Engineer: The target is a DUF960 domain-containing protein from Oscillospiraceae.

Target sequence: MFHDPQYMTTKFINKIPYLIQLLLFQMIDSLKIKSDVDYLQIFILSVETHDGKTFQKIVHSQEQPPKSKTYLIPYPSPVTAKVYTIDDKDHYTFLLAEEY

Starting minibinder: NEELSFFDKEEAEKLYEQFQELIDLIEKKFGLSEKKAFAIAILIFVAAEDLGEAGFSEEEALELLIESVEKRKSIKGGKELIDMLKEFKKEIFN

Structure prediction before any mutation:
């Protein structure tokens, strides 16, 4: 699952900062060595502030089987968004959840 | 239990300090701007965390990160990022 080609919607590209896009690409690439991977991967991007320092929180999850991993990354301009990555056998796509 | 995955203040503070140390090292070693050093630090940290759980070494994780970015080198700035990651790998692991 999640084999090239990789596609991204224009809304995803414009909403998600380039560095954060690269992190999501890497998180998907890491699934290629794992078992029990869902065709729908979910990324919940949110903002956390700890002692005046700003962090990008990313919750990477799937529904079947249920799996979840949380990342906390120091970042000066975090974004709030919900991203889907969907496998369609011969390609996969990054899009905002609102586009689905 | 995913609902209890909040970072407490001490964990967040240690994480921030670890990132700053890595950023400072990259800036000093390679003479890079803070923005570029920051981008490299984040990518390396996340790669090491994900692939370290699978049992890969830091060097192996960095190699896989470089391969991932190379697949997407048509993205503006991707070639410069690839060159910096390769130089970082060479300096850290020979």
């Amino acid at each position: 699952m999640f084999h090239d080609p990789q596609y991204m919607t224009t809304k995803f590209i414009n909403k998600i900062p380039y560095l954060i896009q690269l992190l999501l690409f890497q998180m998907i690439d890491s699934l290629k060595i794992k078992s029990d991977v869902d065709y729908l991967q979910i990324f919940i991007l949110s903002v956390e502030t700890h002692d005046g320092k700003t962090f990008q929180k990313i919750v990477h999850s799937q529904e079947q089987p249920p799996k979840s991993k949380t990342y906390l990354i120091p970042y000066p301009s975090p974004v709030t968004a919900k991203v889907y990555t969907i496998d369609d056998k011969d390609h996969y796509t990054f899009l905002l959840a609102e586009e689905y | 239990n995913e609902e209890l995955s909040f970072f407490d203040k001490e964990e967040a503070e240690k994480l921030y300090e670890q990132f700053q140390e890595l950023i400072d090292l990259i800036e000093k070693k390679f003479g890079l701007s803070e923005k570029k050093a920051f981008a490299i630090a984040i990518l390396i940290f996340v790669a090491a965390e994900d692939l370290g759980e699978a049992g890969f070494s830091e060097e192996e994780a960095l190699e896989l990160l470089i391969e991932s970015v190379e697949k997407r080198k048509s993205i503006k700035g991707g070639k410069e990022l690839i060159d910096m990651l390769k130089e970082f790998k060479k300096e850290i692991f020979n």

Analyst: All structures and binding effects here are computed predictions, not experimental measurements.

Engineer: In the binder, Ile42 rests against target Leu19, Leu23, Ile73 and Tyr75, while Arg72 hydrogen-bonds to target Gln6 and Tyr92, touches Phe25 and salt-bridges Asp29. What does Ile42→Lys + Arg72→Thr do to the interaction?

Analyst: It is predicted to loosen greatly, leaving no reliable bound arrangement. Burying a charge among hydrophobic residues and removing arginine's polar links could each be responsible. The starting design remains the reference, our best so far.

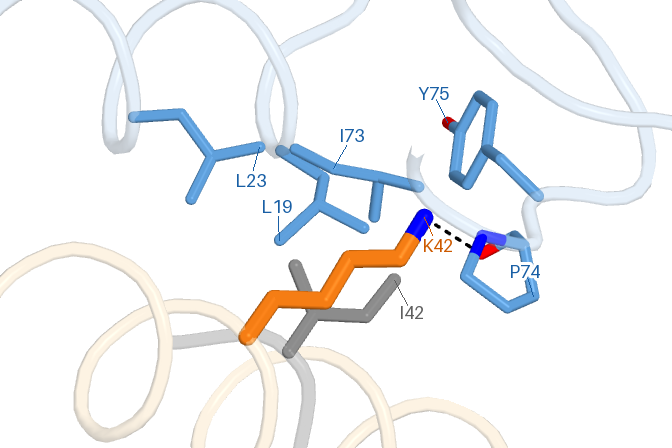
Ile42→Lys beside target Leu19, Leu23, Ile73, Pro74 and Tyr75, with the old side chain gray, the new one orange and target residues blue. Dashes in these pictures mark polar contacts in a single prediction; the discussion ignores those that don't recur across predictions.

Engineer: Glu49, on the binder's second helix, lies against target Lys69. How does Glu49→Arg change affinity?

Analyst: It probably lowers it, and the predicted placement becomes uncertain. A positive side chain may be repelled by that lysine.

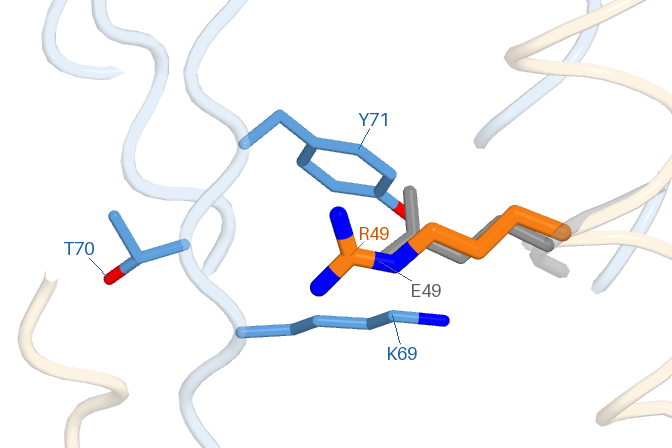
Glu49→Arg near target Lys69, Thr70 and Tyr71.

Engineer: Binder Phe19 touches target Pro74, and binder Lys71 salt-bridges target Asp4 and Asp29, close to Lys32. What does Phe19→Trp + Lys71→Val do to binding?

Analyst: It sharply weakens predicted binding, and no dependable complex emerges. Tryptophan may be too bulky and valine cannot form salt bridges, but their effects are not separable.

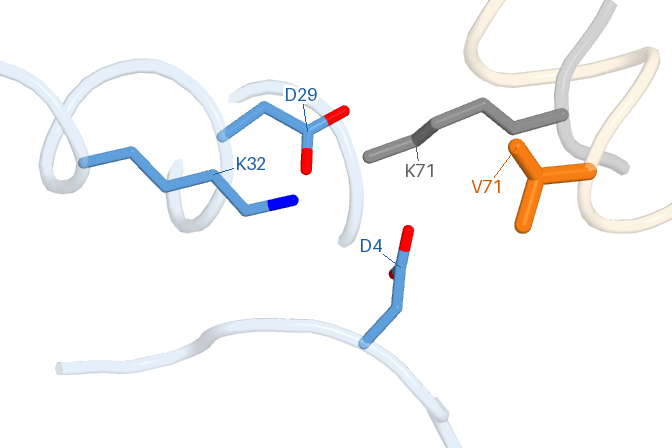
Lys71→Val near target Asp4, Asp29 and Lys32.

Engineer: Leu15, on the binder's first helix, contacts target Leu72. Give me a call on Leu15→Ile: keep, cut, or indifferent?

Analyst: Keep; predicted binding improves, making this the reference. Ile15 retains target Leu72 and also reaches Pro74. Branching nearer the backbone seems to fit this strand better while staying hydrophobic.

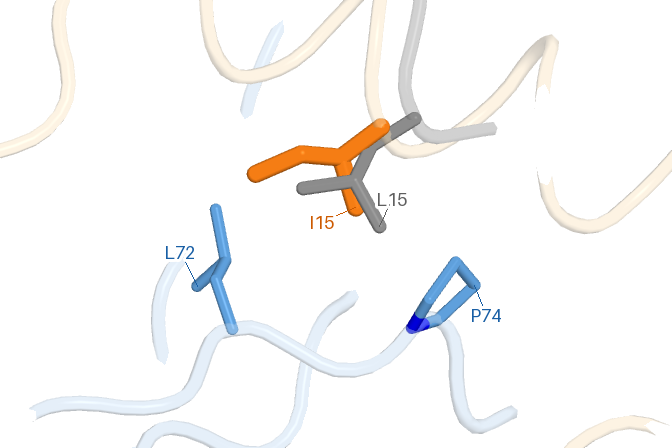
Leu15→Ile beside target Leu72 and Pro74.

Engineer: Binder Val46 sits against target Leu23, Tyr71 and Ile73, and binder Arg72 still engages target Gln6, Phe25, Asp29 and Tyr92. Say what Val46→Ala + Arg72→Glu does to the interaction.

Analyst: It loosens the modelled interaction severely, with no trustworthy placement. Alanine may leave a hydrophobic gap, and glutamate may repel target Asp29; either could dominate.

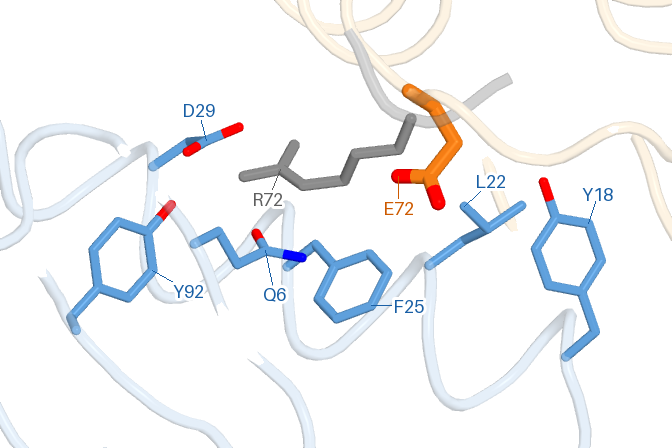
Arg72→Glu, laid onto the earlier design's pose, with target Gln6, Tyr18, Leu22, Phe25, Asp29 and Tyr92.

Engineer: Binder loop residue Asp8 grazes target His50, and binder Glu49 leans on target Lys69. How does Asp8→Asn + Glu49→Gln change affinity?

Analyst: Predicted affinity is about unchanged, so the reference stays. Asn8 still grazes target His50, and Gln49 brushes target Lys69 and Tyr71. A negative charge at binder position 49 therefore looks dispensable, although arginine fares poorly there.

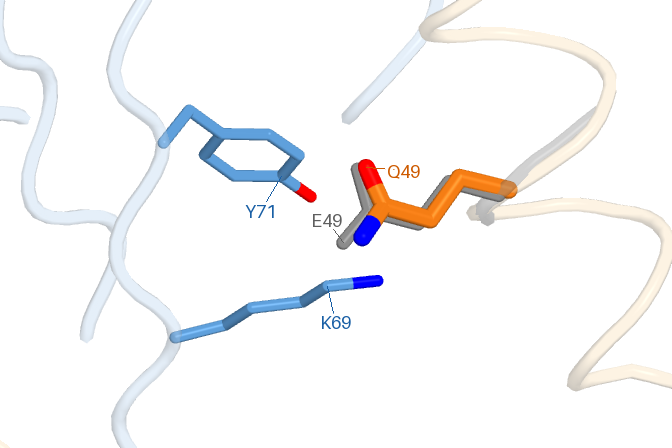
Glu49→Gln near target Lys69 and Tyr71.

Engineer: With binder Phe19 on target Pro74, and binder Arg72 linked to target Gln6, Asp29 and Tyr92, what does Phe19→Val + Arg72→His do to binding?

Analyst: It greatly strengthens predicted binding, and both substitutions enter the reference. Val19 still meets target Pro74. His72 keeps the hydrogen bond to target Gln6 and the contact with Phe25, but drops the Asp29 and Tyr92 links. Elsewhere, binder Asp50 switches its salt bridge from target Lys69 to Lys34. Smaller side chains may let the binder settle better, though the contacts do not explain so large a gain or assign it to either substitution.

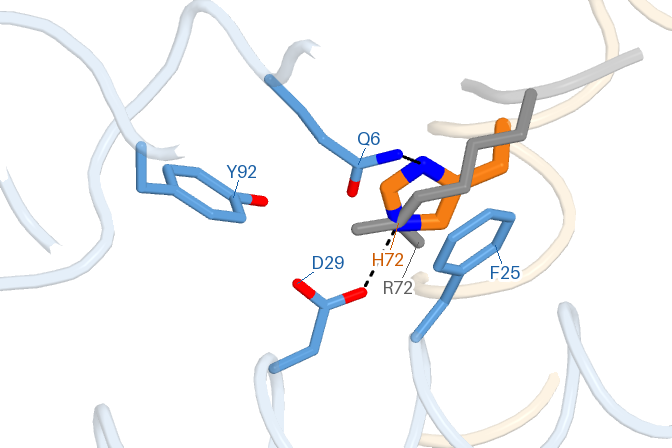
Arg72→His near target Gln6, Phe25, Asp29 and Tyr92.

Engineer: Besides that bridge to target Lys34, binder Asp50 now hydrogen-bonds to target Gln26, Ser30 and Tyr71. Keep, cut, or indifferent on Asp50→Met?

Analyst: Cut; computed binding worsens. Met50 lies against target Gln26, Met27, Ser30 and Tyr71, while binder Ser68 loses target Gln26. This long, flexible side chain may not pack well enough to repay the lost polar bonds.

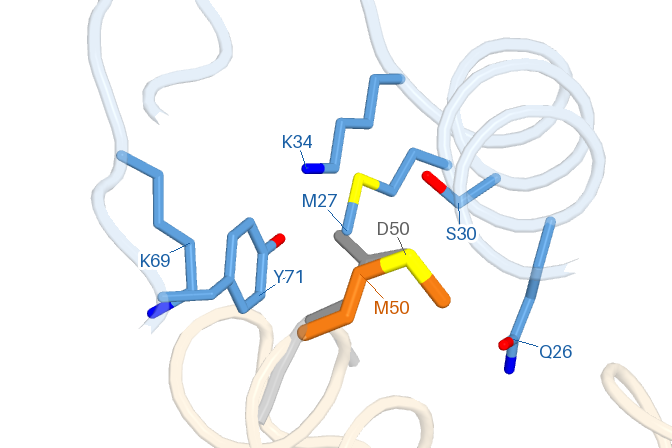
Asp50→Met among target Gln26, Met27, Ser30, Lys34, Lys69 and Tyr71.

Engineer: Glu2, near the binder's amino terminus, only skims target Ser68. What does Glu2→Val do to the interaction?

Analyst: Nothing notable; the predicted interaction holds and the reference stays. Val2 finds no lasting partner, suggesting a peripheral position.

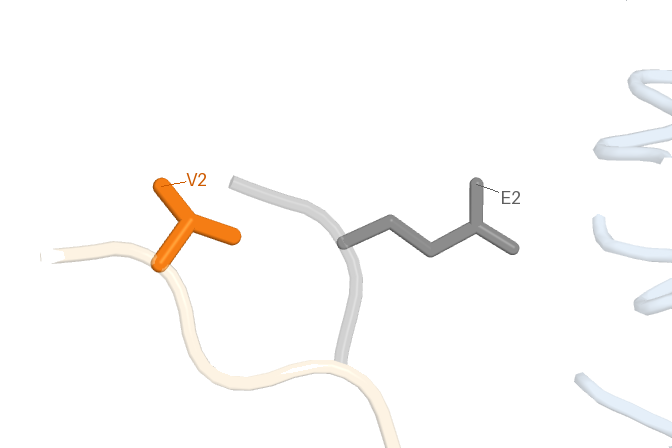
Glu2→Val, with the old binder laid onto the new pose and no target residue close enough to draw.

Engineer: Binder Val19 rests on target Pro74. How does Val19→Lys change affinity?

Analyst: It is expected to lower it a great deal. Lys19 hardly reaches that proline, and binder Ala12, Ile15 and Ile42 lose target Phe55, Pro74 and Leu19, respectively. A charge here seems to unsettle the wider hydrophobic patch, despite some new contacts elsewhere.

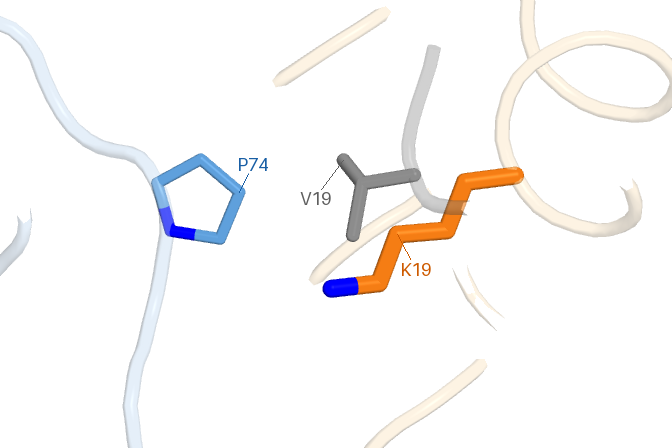
Val19→Lys beside target Pro74.

Engineer: Binder Phe38 contacts target Leu19, Pro74, Tyr75 and Pro76, while Leu81, on the binder's fourth helix, brushes target Leu22. What does Phe38→Tyr + Leu81→Ile do to binding?

Analyst: It weakens modelled binding. Tyr38 hydrogen-bonds to the backbone of target Pro74 and keeps Tyr75 and Pro76, but loses Leu19. Ile81 only skims target Tyr18 and Leu22. The new bond may not offset lost packing, though either substitution could be at fault.

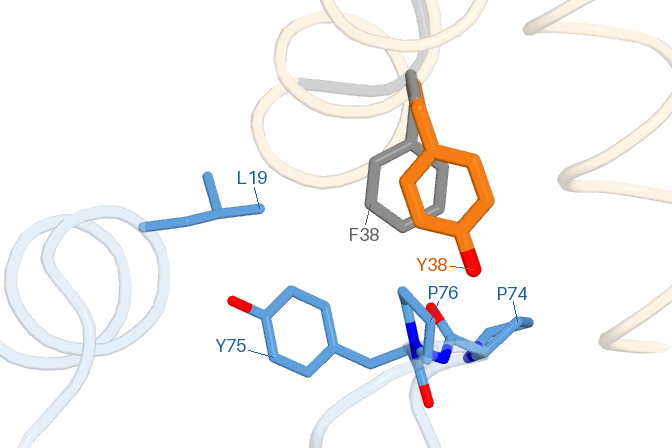
Phe38→Tyr beside target Leu19, Pro74, Tyr75 and Pro76.

Engineer: In the binder's second helix, Ala47 grazes target Gln26 and Glu49 now rests on target Tyr71. What is your call on Ala47→Tyr + Glu49→Pro?

Analyst: Cut; predicted binding worsens. Tyr47 hydrogen-bonds to target Gln26, but Pro49 makes no stable contact, and binder Ala39 and Glu53 lose packing against target Leu19 and Lys69, respectively. Proline may distort the helix, although tyrosine's bulk could also contribute.

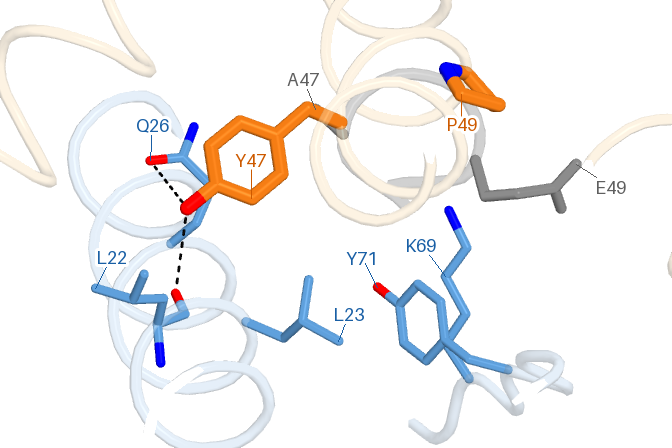
Ala47→Tyr + Glu49→Pro near target Leu22, Leu23, Gln26, Lys69 and Tyr71.

Engineer: Binder Leu51, on the same helix, touches target Ser30. Say what Leu51→Glu does to the interaction.

Analyst: It loosens the computed interaction drastically. Glu51 makes only glancing contact with target Ser30 and Ile33. Its charge probably loses some surrounding water without gaining a partner.

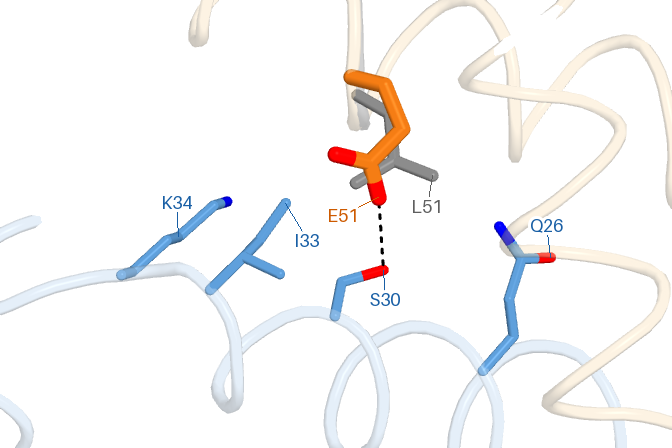
Leu51→Glu near target Gln26, Ser30, Ile33 and Lys34.

Engineer: Gln20, on the binder's first helix, has no consistent target contact, and binder Leu51 sits on target Ser30. How does Gln20→Met + Leu51→Tyr change affinity?

Analyst: It raises predicted affinity, giving a new reference. Tyr51 covers target Ser30 and Ile33, Met20 just reaches target Pro74, and binder Lys76 gains a backbone hydrogen bond with target Tyr18. The ring's broader coverage is a plausible reason, but methionine's share is unknown.

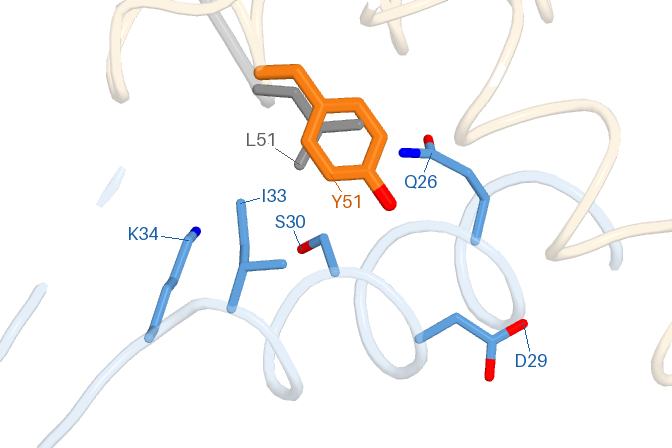
Leu51→Tyr near target Gln26, Asp29, Ser30, Ile33 and Lys34.

Engineer: Neither Ser5, in the binder's opening loop, nor Glu27, in its first helix, engages the target steadily. What does Ser5→Ile + Glu27→Met do to binding?

Analyst: Nothing notable; modelled binding holds steady, and neither is carried forward. Met27 still lacks a partner. Ile5 gains a backbone hydrogen bond with target Lys57, perhaps worth little in an exposed loop.

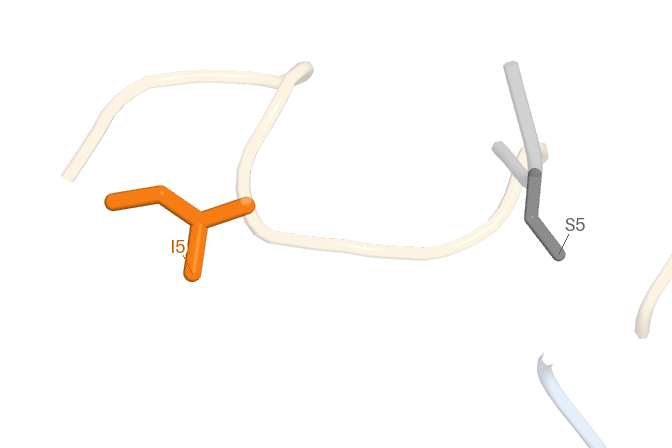
Ser5→Ile, with the old binder laid onto the new pose and no target residue near enough to show.

Engineer: Binder Glu3, in that loop, also lacks a regular target partner. Keep, cut, or indifferent on Glu3→Ala?

Analyst: Indifferent; predicted binding is flat and the reference stands. Ala3 stays unengaged. Salt bridges appear from binder Lys9 to target Asp51 and from binder Glu67 to target Lys32, without evident benefit.

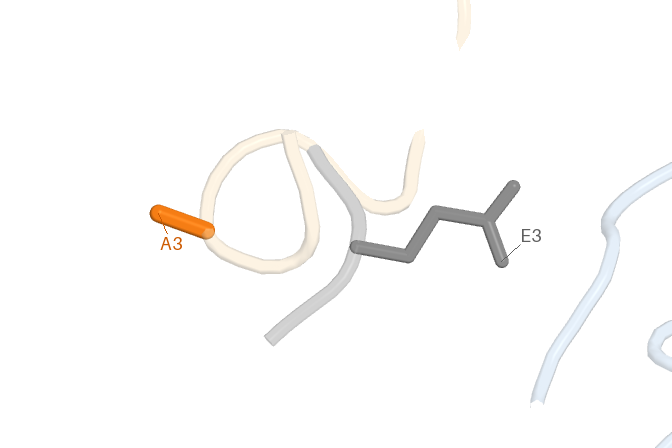
Glu3→Ala, with the old binder laid onto the new pose and no target residue within drawing range.

Engineer: Binder Asp50 currently hydrogen-bonds to target Ser30 and Tyr71 and salt-bridges Lys34. What does Asp50→Ile do to the interaction?

Analyst: It tightens the predicted interaction, and this becomes the reference. Ile50 nestles against target Gln26, Met27 and Tyr71. Binder Glu49 gains target Tyr71 and a backbone hydrogen bond with Lys69, while binder Leu43 and Val46 lose target Leu22 and Tyr71, respectively. Methionine reaches similar partners yet fares worse, so hydrophobicity alone is no explanation. Isoleucine's compact, branched shape may matter, as may the binder's new neighboring Tyr51.

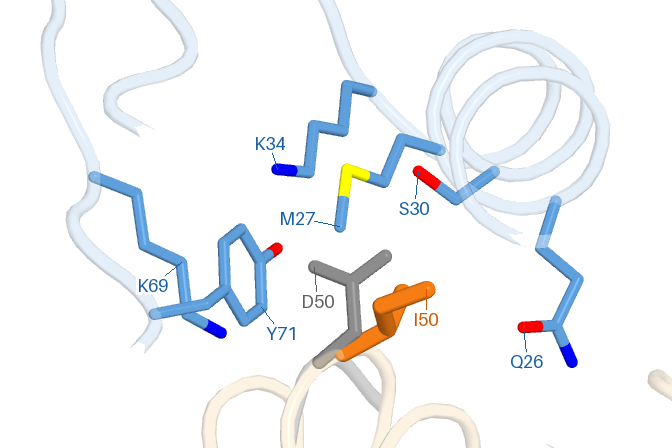
Asp50→Ile among target Gln26, Met27, Ser30, Lys34, Lys69 and Tyr71.

Engineer: Which design is best overall?

Analyst: The current reference, carrying Leu15→Ile + Phe19→Val + Gln20→Met + Asp50→Ile + Leu51→Tyr + Arg72→His. It is predicted to bind far better than the start, with a confidently modelled interface.

Final sequence: NEELSFFDKEEAEKIYEQVMELIDLIEKKFGLSEKKAFAIAILIFVAAEIYGEAGFSEEEALELLIESVEKHKSIKGGKELIDMLKEFKKEIFN

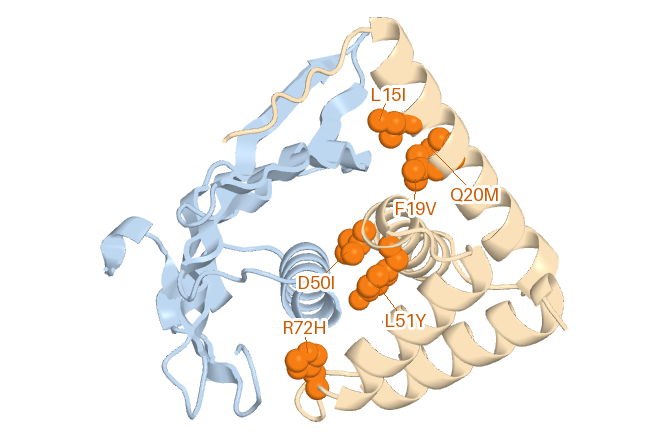
The final complex, with the target pale blue, the binder pale orange and side chains that differ from the start as orange spheres.

Engineer: What does this target want from a binder?

Analyst: The predictions favor a closely fitted hydrophobic face. On the binder's first helix, compact, branched Ile15 and Val19 cover target Leu72 and Pro74, with Ala12 and Tyr16 against target Phe55. On its second helix, nonpolar Phe38, Ile42 and Val46 cover the target patch around Leu19, Leu23 and Ile73. Further along, the favored design has branched Ile50 by target Met27 and Tyr71, and aromatic Tyr51 over target Ser30 and Ile33.

Polar binder residues complete the interface: Glu53 pairs with target Lys69, while Ser68, Lys71 and His72 all bond to target Asp29 in the final model. Changes in the binder's opening loop offer little.

The predictions most directly disfavor lysine at binder position 19, glutamate at 51, arginine at 49 and, at least beside Leu51, methionine at 50. Paired substitutions also suggest avoiding charge at 42, a smaller side chain at 46, proline in the second helix, and loss of polar partners for target Asp29.